# Substitutions in a minibinder against a Chitinophaga DUF5017 protein

The target is a DUF5017 domain-containing protein from Chitinophaga.

Target sequence: MKTVLIILSILTMTVSCKKEPKLDTPDFNLTASSVTFEAGKEGQFDFEGTAGIISFYSGETGFEYAPPGTAGSVNKSVTVKGYSDARPTKFTYTYAAKGTYKAFFVAKNVNIYAGKEVVRAITVTVTD

Starting binder sequence: YSDSDIEEFMYEYAPDLSEEDREEFESLFRRMLNRNFNPGEISLDDVEDMFKDFYREFKEYKAA

Structure prediction before any mutation:
Amino acid sequence: MKTVLIILSILTMTVSCKKEPKLDTPDFNLTASSVTFEAGKEGQFDFEGTAGIISFYSGETGFEYAPPGTAGSVNKSVTVKGYSDARPTKFTYTYAAKGTYKAFFVAKNVNIYAGKEVVRAITVTVTD
Amino acid sequence: YSDSDIEEFMYEYAPDLSEEDREEFESLFRRMLNRNFNPGEISLDDVEDMFKDFYREFKEYKAA
């Protein structure tokens, strides 16, 4: 009787692992799929949601997006939101030259074991 | 950031792990950074803040 009760108590003390790494996909969206800016003037991007870290790749030469580990690529980005920064709702950037650019916002959630990202493309038309 | 910045964070923020757990955490943390971020994408301040949070998560995981 007592021995059976002790065995059952030990079994019921088995801890269910709730520490399995779980990482949500970032909830981050742009409010538009294209924008038109004037060269040399500050342009604004508006967005909803947030992520742990948000980076902007303007699509200018040297500032194009490629996934991490892409060999031979030079990836320069502009920080939209650092890890500890407050949630932003907009981001501003100035294009110097007219043209059409494929820009990307890359939103990432990370933990010690994994990362999840969303990539949001936007076409930027820059006029003189 | 550099390798020496991560070592500095290990000494400053992670003093209460065993040598084995410190090596494991450092390896995981460096791997997470290398797999998820392009060079120059993430600032030293961001790395420091992530280090502190992930160190706490790692301790909680090891305690489970």
């Amino acid at each position: 009787m007592k021995t059976v009760l002790i065995i059952l108590s030990i079994l019921t003390m088995t801890v269910s692992c709730k520490k399995e790494p779980k990482l949500d996909t970032p909830d981050f969206n742009l409010t538009a799929s294209s924008v038109t800016f004037e060269a040399g003037k500050e342009g604004q991007f508006d967005f909803e949601g947030t992520a742990g870290i948000i980076s902007f790749y303007s699509g200018e030469t040297g500032f194009e997006y490629a996934p991490p580990g892409t060999a031979g690529s030079v990836n320069k980005s502009v920080t939209v939101k650092g890890y500890s920064d407050a949630r932003p709702t907009k981001f501003t950037y100035t294009y110097a030259a007219k043209g059409t650019y494929k820009a990307f916002f890359v939103a990432k959630n990370v933990n010690i074991y994994a990362g999840k990202e969303v990539v949001r493309a936007i076409t930027v038309t820059v006029t003189d | 950031y550099s390798d020496s910045d991560i070592e500095e964070f290990m000494y400053e923020y992670a003093p209460d792990l065993s040598e084995e757990d410190r090596e494991e955490f450092e390896s995981l943390f460096r791997r997470m950074l290398n797999r998820n971020f392009n060079p120059g994408e993430i600032s030293l301040d961001d790395v420091e803040d992530m280090f502190k949070d992930f160190y706490r998560e790692f301790k909680e995981y090891k305690a489970a």

All structures and binding outcomes described here were predicted by computation, and none was measured.

## Trial 1: E60A

Predicted affinity for the target after E60A was essentially unchanged. Glu60, in the binder's third helix, had no steady contact with the target, and neither did alanine. The charge apparently contributed little to the interface, and the starting design remained the parent.

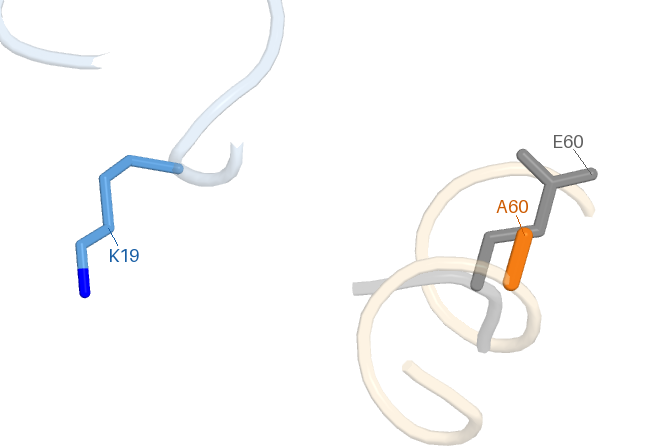
E60A near target Lys19, with the old side chain in gray, the new one in orange and the target in blue. Dashes in these pictures mark polar contacts in a single prediction; the text goes by what most predictions agree on, which may be fewer bonds.

## Trial 2: A64Q

A64Q yielded a binder predicted to grip the target more firmly than the parent. Ala64, the binder's last residue, had only grazed target Lys19. Glutamine lay against target Lys18 and hydrogen-bonded to the backbone of Lys19. Binder Tyr61 also reached Lys18, while binder Met32 lost touch with target Ile112. A longer side chain with an amide tip probably helped secure the binder's end to this target loop. The variant became the parent.

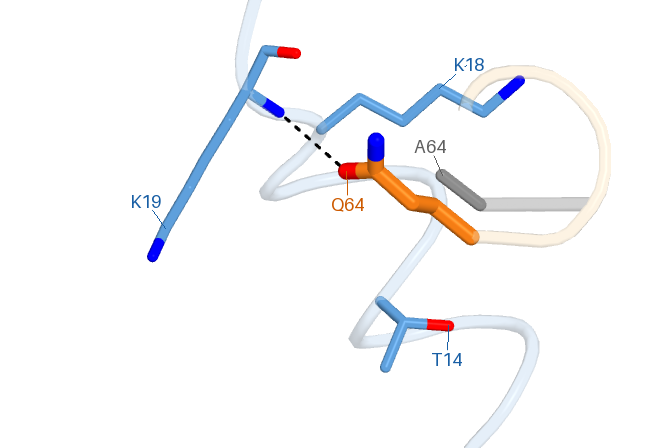
A64Q with target Thr14, Lys18 and Lys19.

## Trial 3: Y61R

Y61R registered as roughly neutral for predicted affinity. In the binder's third helix, Tyr61 had rested against target Lys18, Lys19 and Glu20, whereas arginine met target Pro21. Binder Gln64 lost its hydrogen bond to the Lys19 backbone, and binder Met32 regained target Ile112. The new contacts may have offset the losses. The parent was retained.

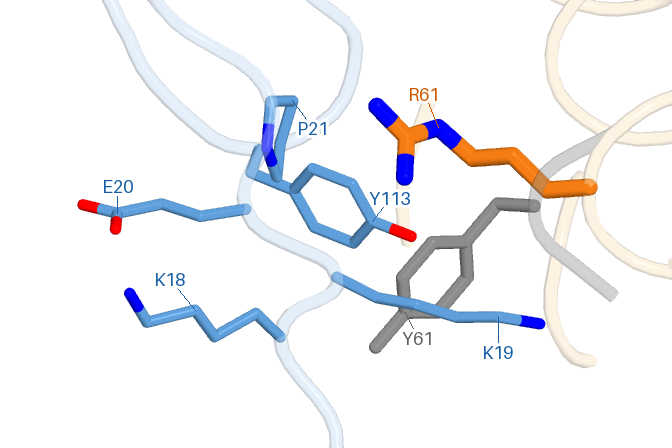
Y61R with target Lys18, Lys19, Glu20, Pro21 and Tyr113.

## Trial 4: L28F

The L28F variant kept about the same predicted affinity. Leucine and phenylalanine, in the binder's second helix, both covered target Ile112 and Tyr113. Binder Phe29 lost Ile112, while binder Met32 gained it and binder Phe54 reached target Tyr83. The larger ring seemed only to redistribute the hydrophobic contacts, and it was not carried forward.

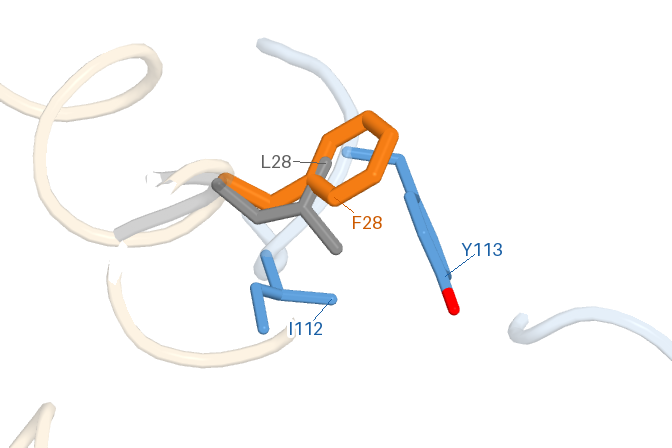
L28F with target Ile112 and Tyr113.

## Trial 5: Q64L

Grafting Q64L onto the parent loosened its predicted grip on the target. Leucine still touched target Lys18 but, having no polar side-chain atoms, did not reproduce glutamine's hydrogen bond to the Lys19 backbone. Binder Tyr61 also slipped off Lys18. Nonpolar bulk alone appeared insufficient at the binder's end, and Gln64 stayed.

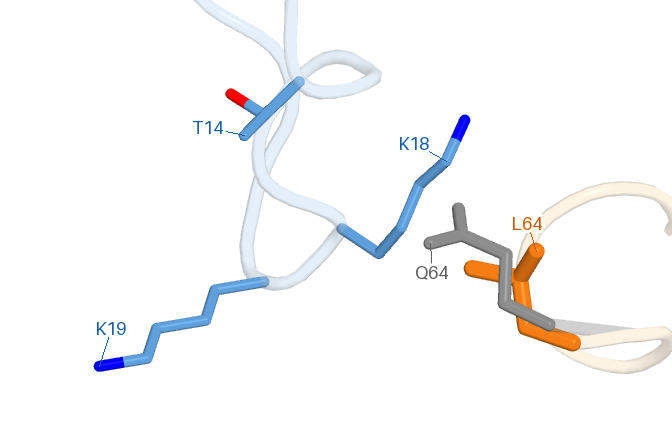
Q64L with target Thr14, Lys18 and Lys19.

## Trial 6: Q64V

Predicted affinity after Q64V was sharply reduced. Valine held neither the contact with target Lys18 nor the hydrogen bond to the Lys19 backbone, and found no other steady partner. Short and branched close to the main chain, it probably lacked reach as well as polarity, which would explain a larger loss than with leucine. The substitution was discarded.

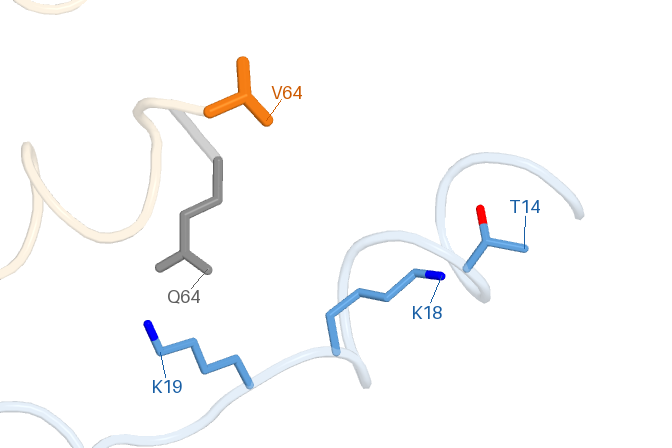
Q64V with target Thr14, Lys18 and Lys19.

## Trial 7: M50E

M50E yielded a binder predicted to grip the target far less firmly than the parent. Methionine and glutamate, in the binder's third helix, both touched target Tyr83. Elsewhere, binder Phe29 lost target Ile112, and binder Glu41 shifted its hydrogen bond from target Ser55 to Tyr57. These changes hardly explain so large a loss. A plausible cause is the cost of stripping water from a carboxylate in a nonpolar site. Met50 was kept.

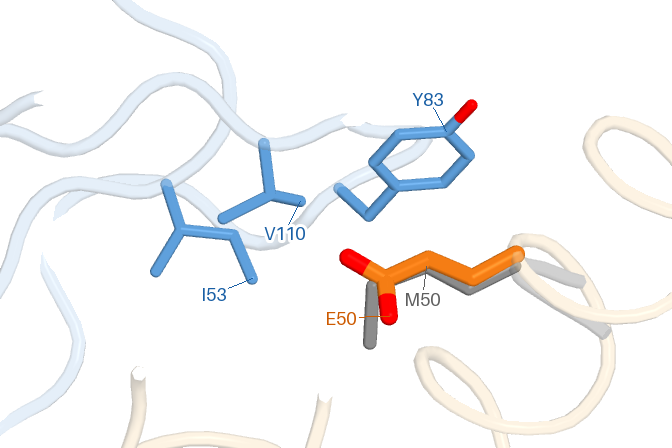
M50E with target Ile53, Tyr83 and Val110.

## Trial 8: D46L

D46L was flagged as a large loss of predicted affinity. Asp46, in the binder's third helix, had nestled against target Gly82 and Tyr83 and hydrogen-bonded to the backbone of Tyr83 and Ser84. A carboxylate is well suited to exposed backbone NH groups in such a loop. Leucine cannot accept those bonds, and it met target Ile53 instead.

The effects spread along the binder. Its Phe37 lost target Ile53 and Val110, and its Asn38 lost a hydrogen bond to target Tyr57. New bonds from binder Arg35 and Asn38 to the target backbone at Tyr113 and Pro67, respectively, evidently did not compensate. Asp46 probably helped set the binder's position, and it remained in the parent.

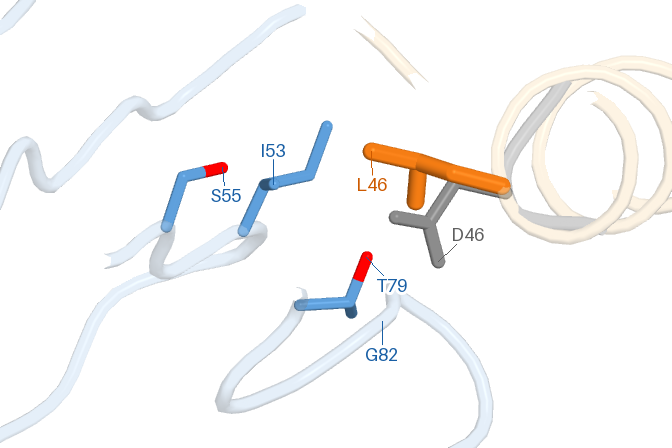
D46L with target Ile53, Ser55, Thr79 and Gly82, with the old binder laid onto the new pose.

## Trial 9: E41R

The E41R variant lost predicted affinity. Glu41, in the loop between the binder's second and third helices, had hydrogen-bonded to target Ser55 and formed a salt bridge with target Lys108. Arginine instead lay along target Asn75 and Lys76 and bonded to the backbone of Val74 and Asn75. Binder Phe37 lost Lys108, and binder Asn38 lost its bonds to target Tyr57 and the Ala66 backbone. The new interactions seemed a poor exchange for the charge pair and its surrounding network, so Glu41 stayed.

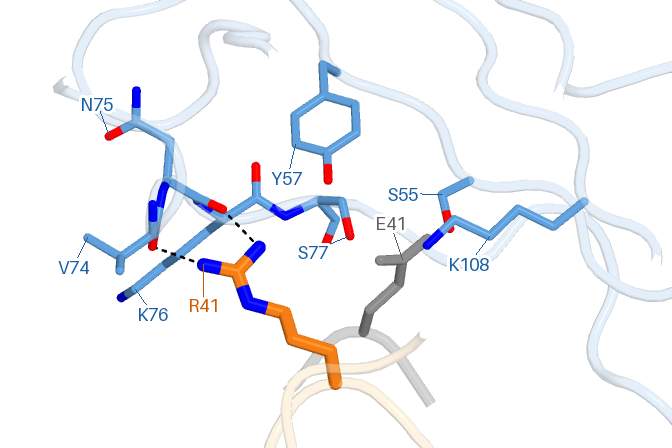
E41R with target Ser55, Tyr57, Val74, Asn75, Lys76, Ser77 and Lys108.

## Trial 10: Y61S

Grafting Y61S onto the parent weakened its modelled hold on the target. Serine gave up tyrosine's contacts with target Lys18, Lys19 and Glu20 and merely brushed Tyr113. Binder Gln64 lost both Lys18 and its bond to the Lys19 backbone, although binder Asn38 gained target Asn75. Since arginine had been tolerated, position 61 probably needed a side chain large enough to reach the target loop. The parent was unchanged.

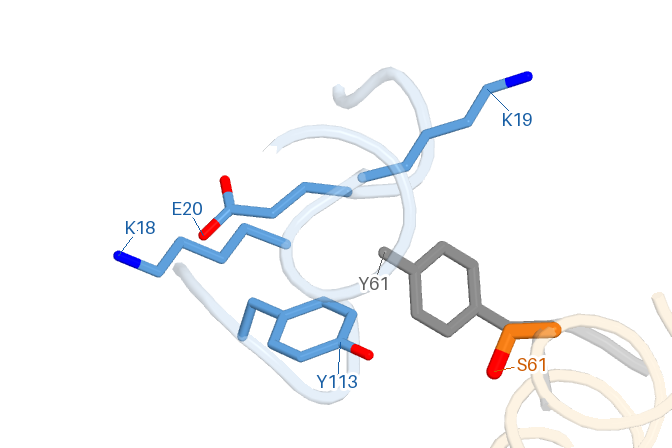
Y61S with target Lys18, Lys19, Glu20 and Tyr113.

## Trial 11: E41P

Computed affinity after E41P was reduced. Proline lost the bond to target Ser55 and the salt bridge with Lys108, and only skimmed target Ser77. Binder Asn38 again lost its bonds to target Tyr57 and Ala66, despite new target backbone bonds from binder Arg35 and Gln64. Proline may have strained the loop, but the similar result with arginine pointed to the missing carboxylate as the shared cause. It was not adopted.

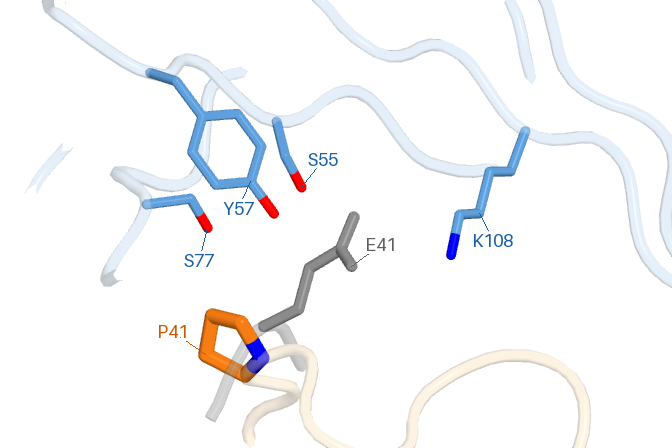
E41P with target Ser55, Tyr57, Ser77 and Lys108.

## Trial 12: I42W

I42W yielded a binder expected to hold the target less firmly than the parent. Tryptophan preserved this loop residue's contact with target Ile53, but its bulk apparently displaced its neighbours. Binder Phe37 lost target Lys108, binder Asn38 lost target Pro68 and the Ala66 backbone bond, and binder Asp46 came close to the like charge of target Asp85. A new bond from binder Glu57 to the backbone of target Ile112 seemed too little to compensate. Ile42 was retained.

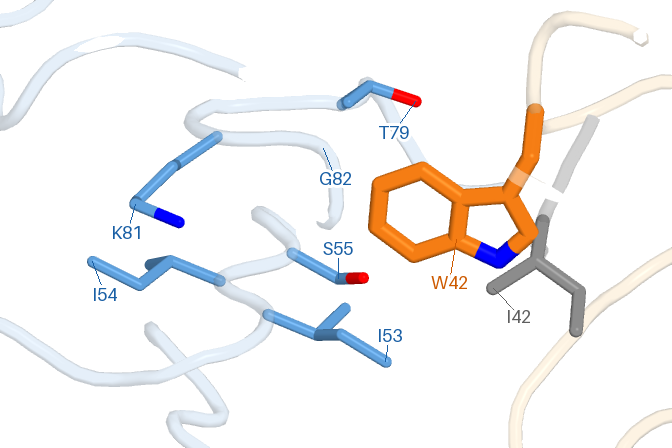
I42W with target Ile53, Ile54, Ser55, Thr79, Lys81 and Gly82.

## Trial 13: D49F

D49F registered as making little difference to predicted affinity. Asp49, in the binder's third helix, had touched target Tyr83 and hydrogen-bonded to Ser84. Phenylalanine lay against both without the bond, and binder Met32 regained target Ile112. Added nonpolar contact may have balanced the lost polar interaction. The parent stood.

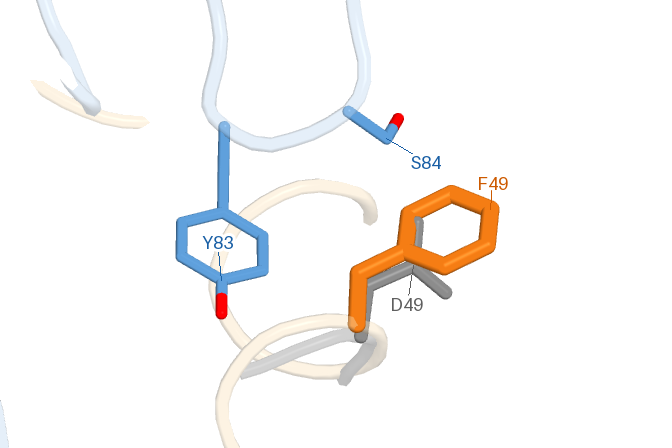
D49F with target Tyr83 and Ser84.

## Trial 14: N36R

The N36R variant gained predicted affinity. Asn36, at the end of the binder's second helix, had touched target Val110 and hydrogen-bonded through its own backbone to target Lys108. Arginine preserved both interactions and extended to target Gly115. No salt bridge appeared, so the benefit probably came from the longer side chain covering more surface. This variant, carrying Gln64 and Arg36, became the parent.

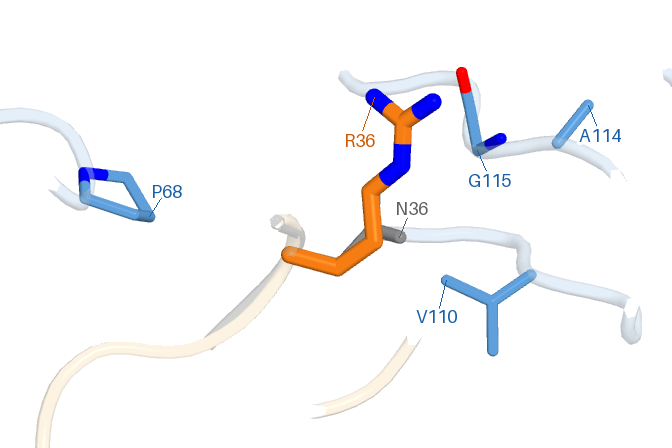
N36R with target Pro68, Val110, Ala114 and Gly115.

## Trial 15: I42V

Grafting I42V onto the parent left its predicted grip about the same. Valine, shorter by a methylene group, kept only a faint contact with target Ile53, while binder Asn38 gained target Ser73. Together with the tryptophan result, this suggested that crowding at position 42 mattered more than a snug fit against Ile53. The substitution was not carried forward.

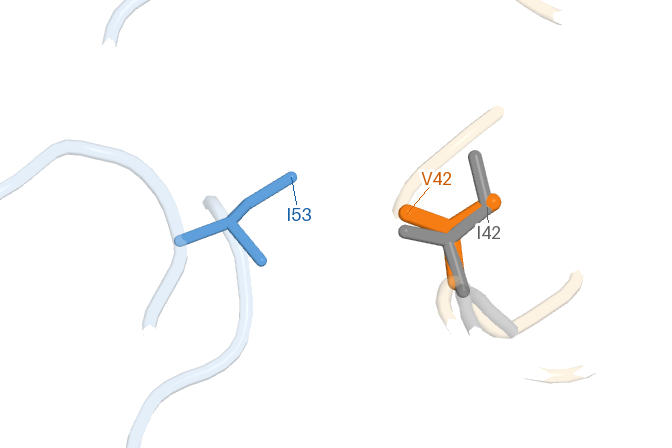
I42V with target Ile53.

## Trial 16: G40S

Predicted affinity after G40S was improved. Gly40, in the same binder loop, had made no steady target contact. Serine hydrogen-bonded to both the backbone and the side chain of target Ser77. Binder Glu41 moved its hydrogen bond from target Ser55 to Tyr57, binder Asn38 gained target Ser73, and binder Ile42 left target Ile53. A small hydroxyl-bearing side chain probably supplied a new anchor without crowding the loop. The substitution was kept.

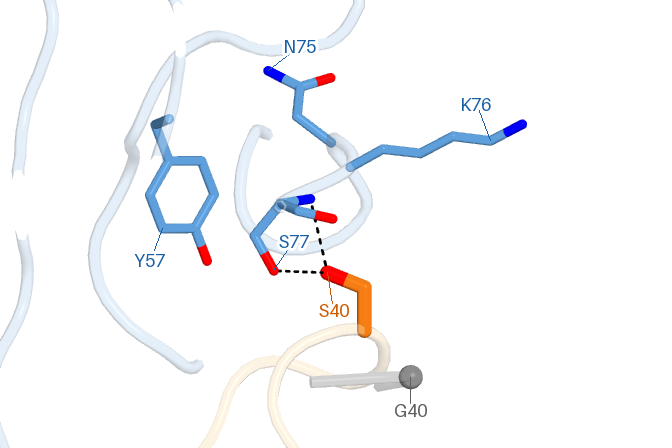
G40S with target Tyr57, Asn75, Lys76 and Ser77.

## What the target wants from a binder

The best design combined N36R, G40S and A64Q. It was predicted to bind far better than the starting design, with a confidently modelled interface.

Final binder sequence: YSDSDIEEFMYEYAPDLSEEDREEFESLFRRMLNRRFNPSEISLDDVEDMFKDFYREFKEYKAQ

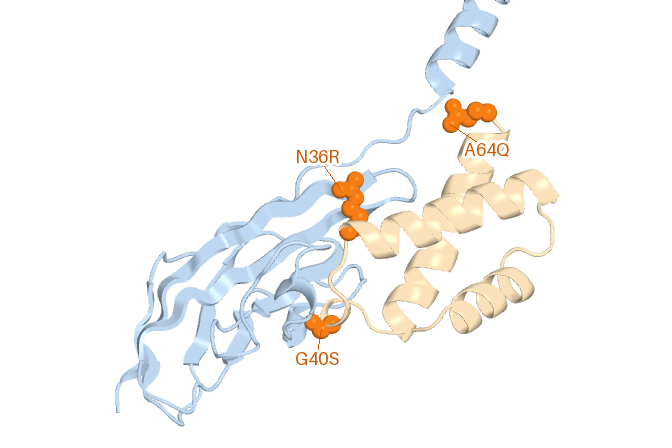
The final complex, with the target in pale blue, the binder in pale orange and the side chains that differ from the start as orange spheres.

The predictions favored a hydrophobic centre. Binder Phe25, Leu28, Phe29, Met32, Phe37, Met50 and Phe54 together covered target Ile53, Tyr83, Val110, Ile112 and Tyr113. Of these binder positions only 28 and 50 were varied: the first accepted phenylalanine, while the second strongly disfavored glutamate.

Around that centre, the predictions favored specific polar partners. On the binder, these were aspartate at 46 for the target's Tyr83 backbone, glutamate at 41 for Lys108, serine at 40 for Ser77 and glutamine at 64 for the Lys19 backbone. Binder Asn38 and Asp53, never substituted, added hydrogen bonds to target Tyr57 and Tyr83, respectively. Reach appeared useful at binder positions 36, with arginine, and 61, with tyrosine or arginine. Positions 49 and 60 tolerated the changes tried, and 42 accepted isoleucine or valine.

The predictions argued against replacing the carboxylates at binder positions 41 and 46, adding a charge at 50, placing a bulky ring at 42, shrinking 61, or ending the chain with leucine or valine.